Reshaping a minibinder against a Corynebacterium phosphatase

The binder covers a patch of helices and loops near the C-terminal end of a Corynebacterium phosphatase sequence, where alanine, leucine and isoleucine lie beside charged side chains.

Target sequence: MPFVERVREASGVIFDFNGTLSDDEAVLEKSYSLALNDLDLEPLKYGEYESLLGLSDVDISRRLVDARGASCDVEELLQALAARYSALSHGAELIASSTAELVKTLQSEGKKVGIVTGTSRQLLEPVLKENGLDSLIPNSVTIEDVTAGKPDPQGFLLGAKYLKVSPESVVVFEDSVAGVRAALRAQMCSVAVGANTAAAAIADFAFDSMGRAAEQYLCAG

Starting binder, 84 residues: MYPMTEEEQDRVVRELGVDRSVLDLFLELFGGDATNEDLEDIIIAYGRKVAAAEASGASQEEINELKQMYMLAQTALVLQLRNQ

Structure prediction before any mutation:
């Protein structure tokens, strides 16, 4: 029960979005494929998207554009990505019911809940609104709010500042090595979720999925 | 990360008293393109894990494995710095 105790003691809880709060890696990869096609760019190569996991959407988009020698700029790909992600995520069950219940429970316990993500606000906000989470999680830090992406701790530290909690009282849920390192550098407790074994190895706690972590906390009562 | 030769690995196992299986796991997890900052993060992470395991009364076997990972991360950083 060390995980449950640590979350009970927390004043703040911060979620990463893609692959963490939203179980959306397949949707996000398809969104990139469709966005590339919208701009008449070469499709994703075998293994290419996997090699970019954990980077911000800006950094992924820059690498995809550069690799293709394209005349369009990164902003055009980001706009196409957001449109395609919004369309594919609409009506999809990307946020597990146990994850949504966890957010509600944490809020009901008086904890401050936030998001720190490497994606754009344009991509994030429609999904939060559709799932009724925009009112539950009013504070988010997106790529527009920072000057350096994960593993730089800037985003998490800004998130804690917006939540008005000390970093040491924050628990972070993350699915990537870069994100877990950012949390460590911010002096926050880290919970790795998903399949990344290096992230799991360096995090303070690890679960096979966000849903499993949520169930563990919720079932303990 | 600095790519230890087989002889260097044997010396690390011998001199640190670590289990070879723990060295193999360390290299599997972190043996790629780890930077100095990555290794510093790994050192801090395993220091926290040792402290937590001791505080929670984890088995001596678990505590010893975590301590070995901690020592390996420190050694990896030293080797990396010496070869820059």
């Amino acid at each position: 029960m060390p995980f449950v105790e640590r979350v009970r003691e927390a004043s703040g809880v911060i979620f990463d979005f893609n692959g963490t709060l939203s179980d959306d890696e397949a949707v996000l990869e398809k969104s990139y494929s469709l966005a590339l096609n919208d701009l008449d760019l070469e499709p994703l190569k075998y293994g290419e998207y996997e090699s970019l996991l954990g980077l911000s959407d800006v950094d992924i988009s820059r690498r995809l554009v550069d690799a293709r020698g394209a005349s369009c700029d990164v902003e055009e790909l980001l706009q196409a990505l957001a449109a395609r992600y919004s369309a594919l995520s609409h009506g999809a069950e990307l946020i597990a019911s146990s994850t949504a219940e966890l957010v509600k429970t944490l809020q009901s316990e008086g904890k401050k809940v936030g998001i720190v993500t490497g994606t754009s606000r344009q991509l994030l906000e429609p999904v939060l609104k559709e799932n009724g989470l925009d009112s539950l999680i009013p504070n988010s830090v997106t790529i527009e709010d920072v000057t350096a992406g994960k593993p730089d701790p800037q985003g998490f530290l800004l998130g804690a500042k917006y939540l008005k909690v000390s970093p040491e009282s924050v628990v972070v849920f993350e699915d990537s090595v870069a994100g877990v390192r950012a949390a460590l550098r911010a002096q926050m407790c880290s919970v790795a979720v998903g399949a990344n074994t290096a992230a799991a190895a360096i995090a303070d706690f690890a679960f096979d999925s966000m849903g499993r972590a949520a169930e563990q906390y919720l079932c303990a009562g | 990360m600095y790519p230890m030769t087989e002889e260097e690995q044997d010396r690390v196992v011998r001199e640190l008293g670590v289990d070879r299986s723990v060295l193999d796991l360390f290299l599997e997890l972190f043996g790629g393109d780890a930077t100095n900052e990555d290794l510093e993060d790994i050192i801090i992470a395993y220091g926290r894990k040792v402290a937590a395991a001791e505080a929670s009364g984890a088995s001596q076997e678990e505590i010893n494995e975590l301590k070995q990972m901690y020592m390996l991360a420190q050694t990896a950083l030293v080797l990396q710095l010496r070869n820059q």

All structures and binding outcomes here come from computation, and none has been measured. Each round edits the binder and is compared with the running best, initially the starting design.

1. In the binder's third helix, A45 rests against target I202. What does A45E do? The variant ranks far lower and is dropped. It cannot be placed reliably on the target, probably because a long, charged side chain does not fit where a methyl group meets a hydrophobic surface.

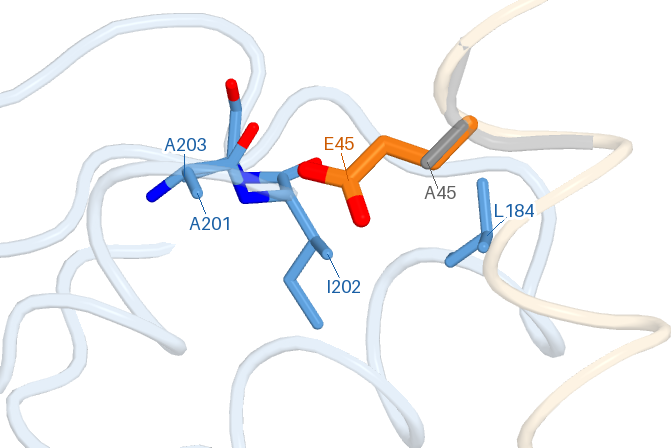
A45E is overlaid on the earlier pose near target L184, A201, I202 and A203, with the old side chain gray, the new one orange and the target's residues blue. Only one of the repeated predictions is pictured each time, with dashes for its possible hydrogen bonds; the text counts only contacts that most of the models share.

2. Y46, next along that helix, hydrogen-bonds to the backbone of target A201. How does Y46F fare? The modelled interaction gets stronger, making this the running best. F46 lies against target A201 and I202, while binder L29 loses its contact with A201 and binder K49 its hydrogen bond there. Without the hydroxyl, the ring presumably settles better onto these nonpolar residues.

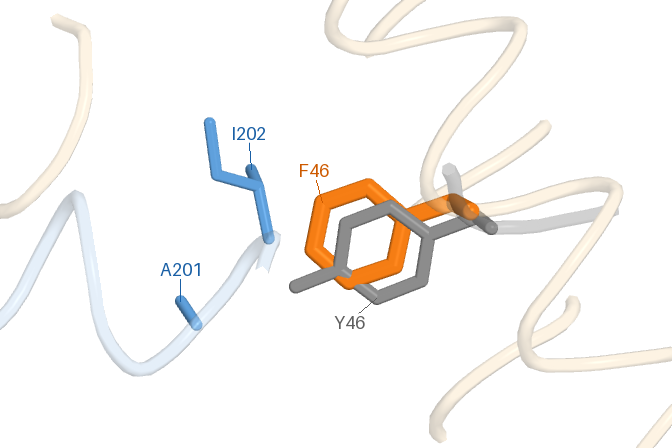
Y46F is shown with target A201 and I202.

3. L29 in the second helix touches target T197 and A198, and I44 in the third touches target L184. What follows from L29I with I44V? The ranking is essentially unchanged, so the running best stays. I29 meets A198 and A201, and V44 still reaches L184. Both positions seem to tolerate modest hydrophobic swaps, though opposing effects could cancel.

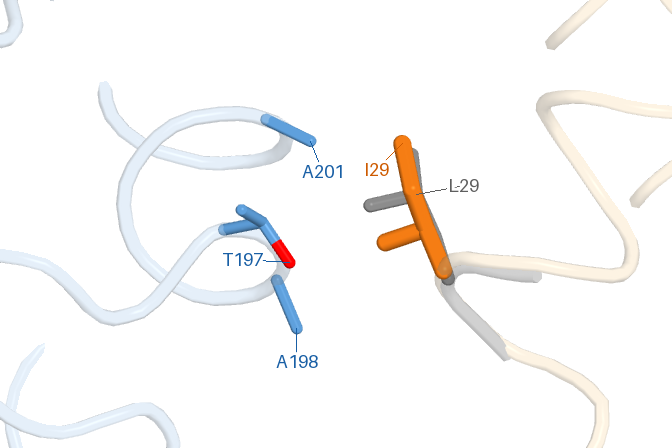
L29I is shown with target T197, A198 and A201.

4. I42 in the third helix only grazes target I202. Does I42V matter? It is expected to hurt and is not kept. V42 also grazes I202, and binder K49 regains its hydrogen bond to the target A201 backbone. These contacts do not explain the decline, though isoleucine's extra carbon may support nearby packing.

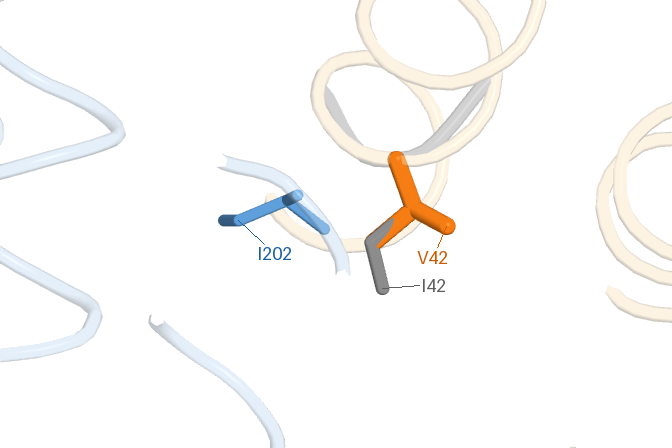
I42V is shown with target I202.

5. Neither I43 nor S56, both in the third helix, has a lasting contact with the target. What comes of I43T with S56D? The pair ranks higher and becomes the running best. T43 still makes no consistent contact, D56 hydrogen-bonds to the backbone of target M1, and binder I42 now sits against target I202. Either new contact could contribute, and the two edits cannot be credited separately.

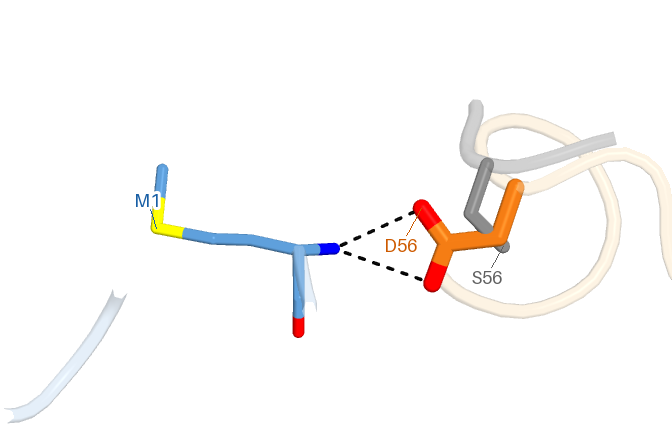
S56D is shown with target M1.

6. Binder A45 still rests on target I202. How does A45R compare? It is computed to be highly unfavorable and is discarded. No dependable binding arrangement emerges. Since glutamate and arginine both fare badly here, the likely problem is bulk or charge of either sign in a tight nonpolar spot.

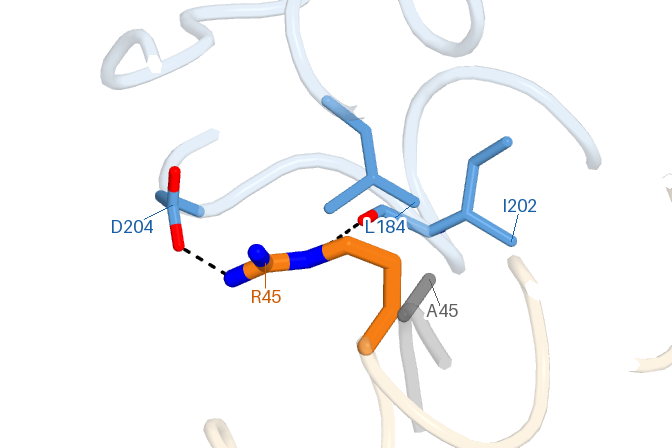
A45R is shown with target L184, I202 and D204.

7. In the third helix, E37 forms a salt bridge with target R185, while K49 lies along target I202 and hydrogen-bonds to the A203 backbone. What is the effect of E37Y with K49M? The modelled interaction gets much weaker, and neither edit is kept. The binder's position becomes uncertain. Tyrosine lacks the charge for the salt bridge and methionine lacks lysine's hydrogen-bonding amine, so either could be responsible.

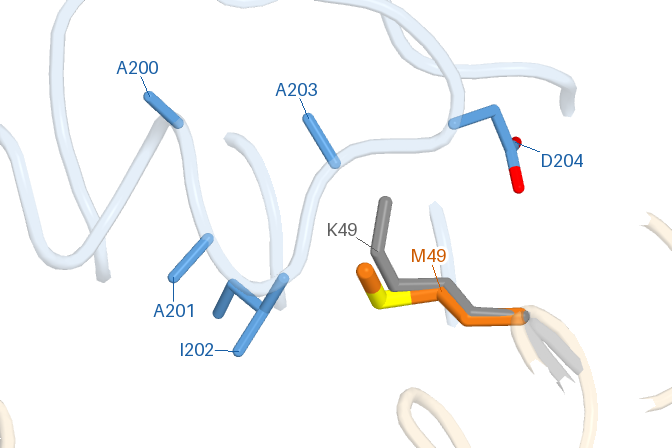
K49M is overlaid on the earlier pose beside target A200 through D204.

8. F30 in the second helix contacts target A198 and I202, and D41 in the third nestles against target R181 and R185, forming salt bridges with both. Where does F30L with D41E land? It ranks far lower, leaving the running best in place. The prediction finds no trustworthy fit. Leucine may cover less of the hydrophobic patch, or the longer glutamate may misplace its charge.

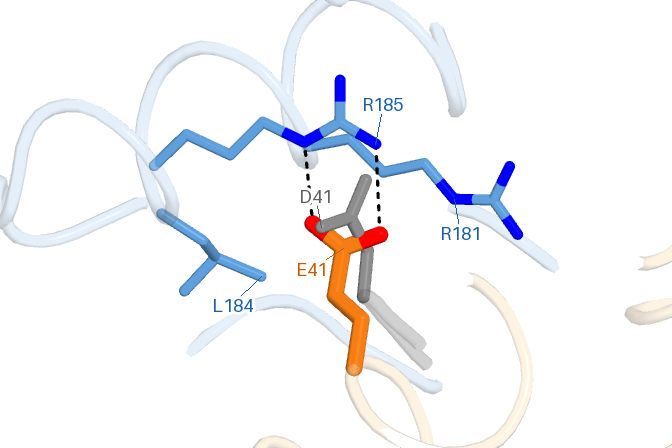
D41E is shown with target R181, L184 and R185.

9. Binder D41 bridges those two target arginines, and K49 meets target I202 and the A203 backbone. What about D41E with K49R? These edits are expected to hurt greatly and are set aside. The complex is too uncertain to yield contacts. Both charges are preserved, which suggests that length and shape matter. D41E is common to this round and the last, but is not isolated in either.

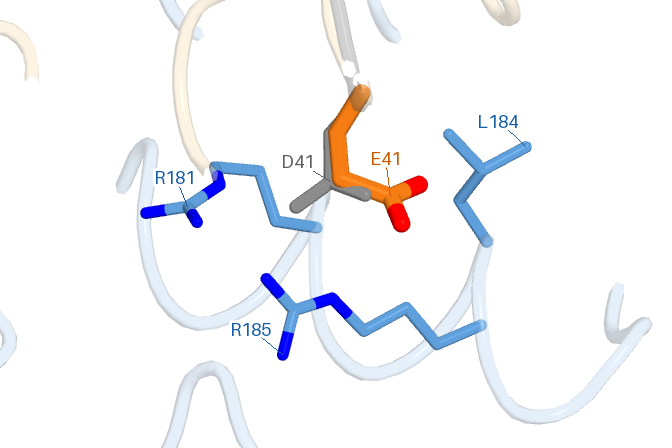
D41E is overlaid on the earlier pose near target R181, L184 and R185.

10. Binder L29 touches target T197, while R48 in the third helix leans on target L184 and forms a salt bridge with D204. How does L29Y with R48T turn out? The variant falls far down the ranking and is dropped. It has no well-defined placement. Threonine is too short and uncharged to replace arginine's contacts, and tyrosine may crowd the target helix.

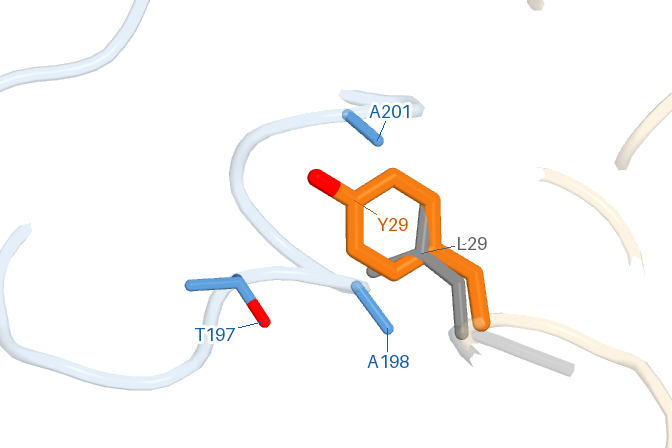
L29Y is shown with target T197, A198 and A201.

11. Binder K49 contacts target I202 and the A203 backbone. What does K49Y do alone? The modelled interaction weakens sharply, so lysine stays. No convincing complex is predicted. A slender, flexible chain ending in an amine probably suits this site better than a rigid ring, consistent with the paired edits to methionine and arginine.

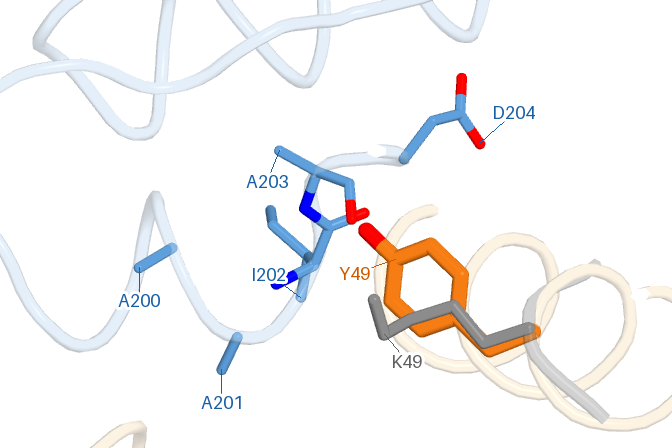
K49Y is overlaid on the earlier pose beside target A200 through D204.

12. D19, in a binder loop, has no regular target contact, while D38 in the third helix lies against target R181 and forms a salt bridge with it. What happens with D19E and D38M? The combination is computed to be favorable and becomes the running best. E19 remains without a stable contact, and M38 touches R181 with no salt bridge. Methionine may suit the arginine's hydrocarbon stem while binder D41 pairs with its charge, but a contribution from D19E cannot be excluded.

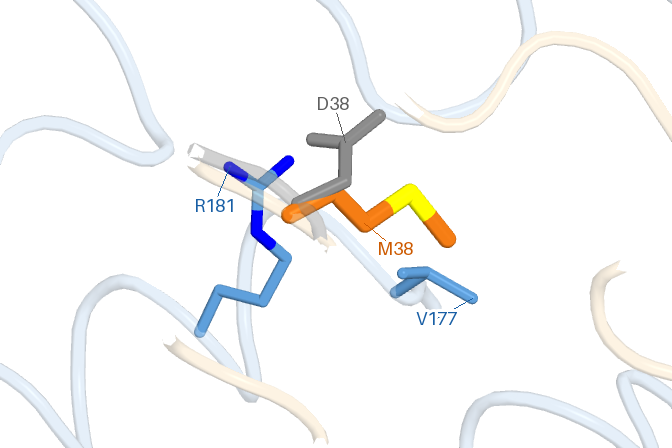
D38M is shown with target V177 and R181.

13. Binder I42 contacts target I202, and F46 covers target A201 and I202. How does I42S with F46I rank? It ranks much lower and is not carried forward. S42 only brushes I202, and I46 only brushes A201. Binder F30 loses target A198, although binder D41 gains target L184. The two smaller side chains probably leave the hydrophobic center underfilled.

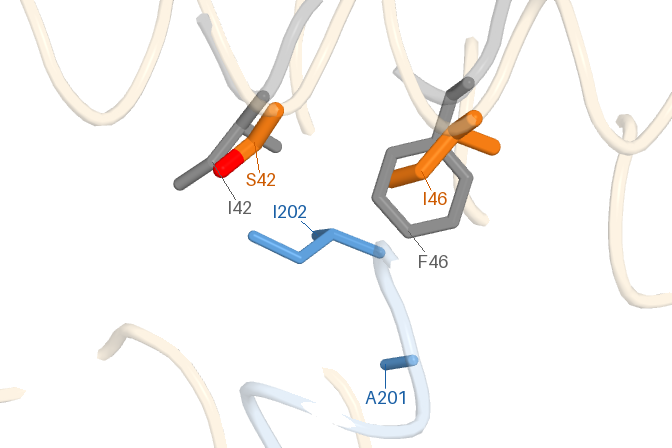
F46I and I42S are shown with target A201 and I202.

14. Binder L29 sits against target T197 and A198, and R48 engages target L184 and D204. What results from L29M with R48E? The pair is computed to be strongly unfavorable and is discarded. Where the binder would sit is unclear. Glutamate would put a negative charge near D204, a plausible source of repulsion, though methionine's share is unknown.

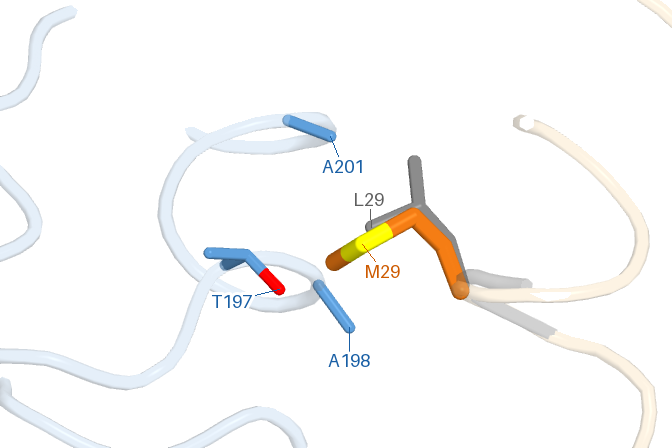
L29M is overlaid on the earlier pose near target T197, A198 and A201.

15. Binder E37 now only skims target R181 and R185, while I42 contacts target I202. What does E37K with I42L bring? The modelled interaction gets far weaker, and the running best stands. No reliable arrangement is found. Lysine may be repelled by the arginines, and leucine's different branching may disturb the fit around I202.

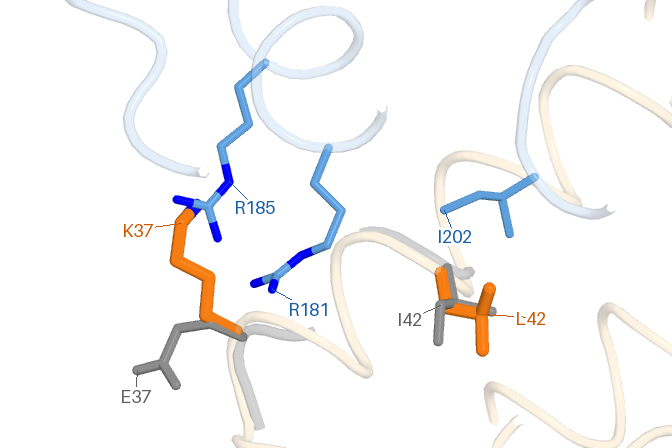
E37K and I42L are overlaid on the earlier pose near target R181, R185 and I202.

The overall best is the design from round 12, carrying D19E, D38M, I43T, Y46F and S56D. It ranks far higher than the start, and its interface is predicted with confidence.

Final binder: MYPMTEEEQDRVVRELGVERSVLDLFLELFGGDATNEMLEDITIAFGRKVAAAEADGASQEEINELKQMYMLAQTALVLQLRNQ

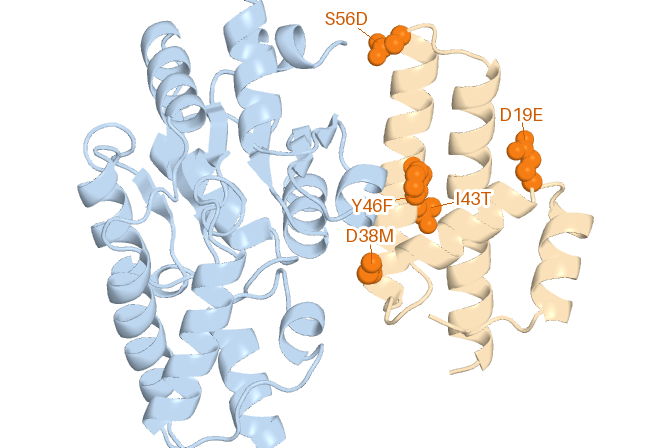
The final complex shows the target in pale blue and the binder in pale orange, with side chains that differ from the start as orange spheres.

The predictions favor a close hydrophobic fit around target A198, A201 and I202, supplied by binder F30, I42, a small A45 and phenylalanine at 46. Medium-sized hydrophobic residues at binder 29 and 44 extend that cover toward target T197 and L184.

Around this center, they favor binder D41 between target R181 and R185, R48 opposite target D204, and K49 reaching the target A203 backbone. Methionine at binder 38 against target R181 and aspartate at 56 near target M1 also belong to the best design, though each arrives with another edit.

The clearest things to avoid are large charged residues at binder 45, tyrosine at 46 or 49, and shortening I42 to valine. Paired edits also caution against shrinking F30 or F46, lengthening D41, replacing R48, or placing a positive charge at binder 37 beside the target's arginines.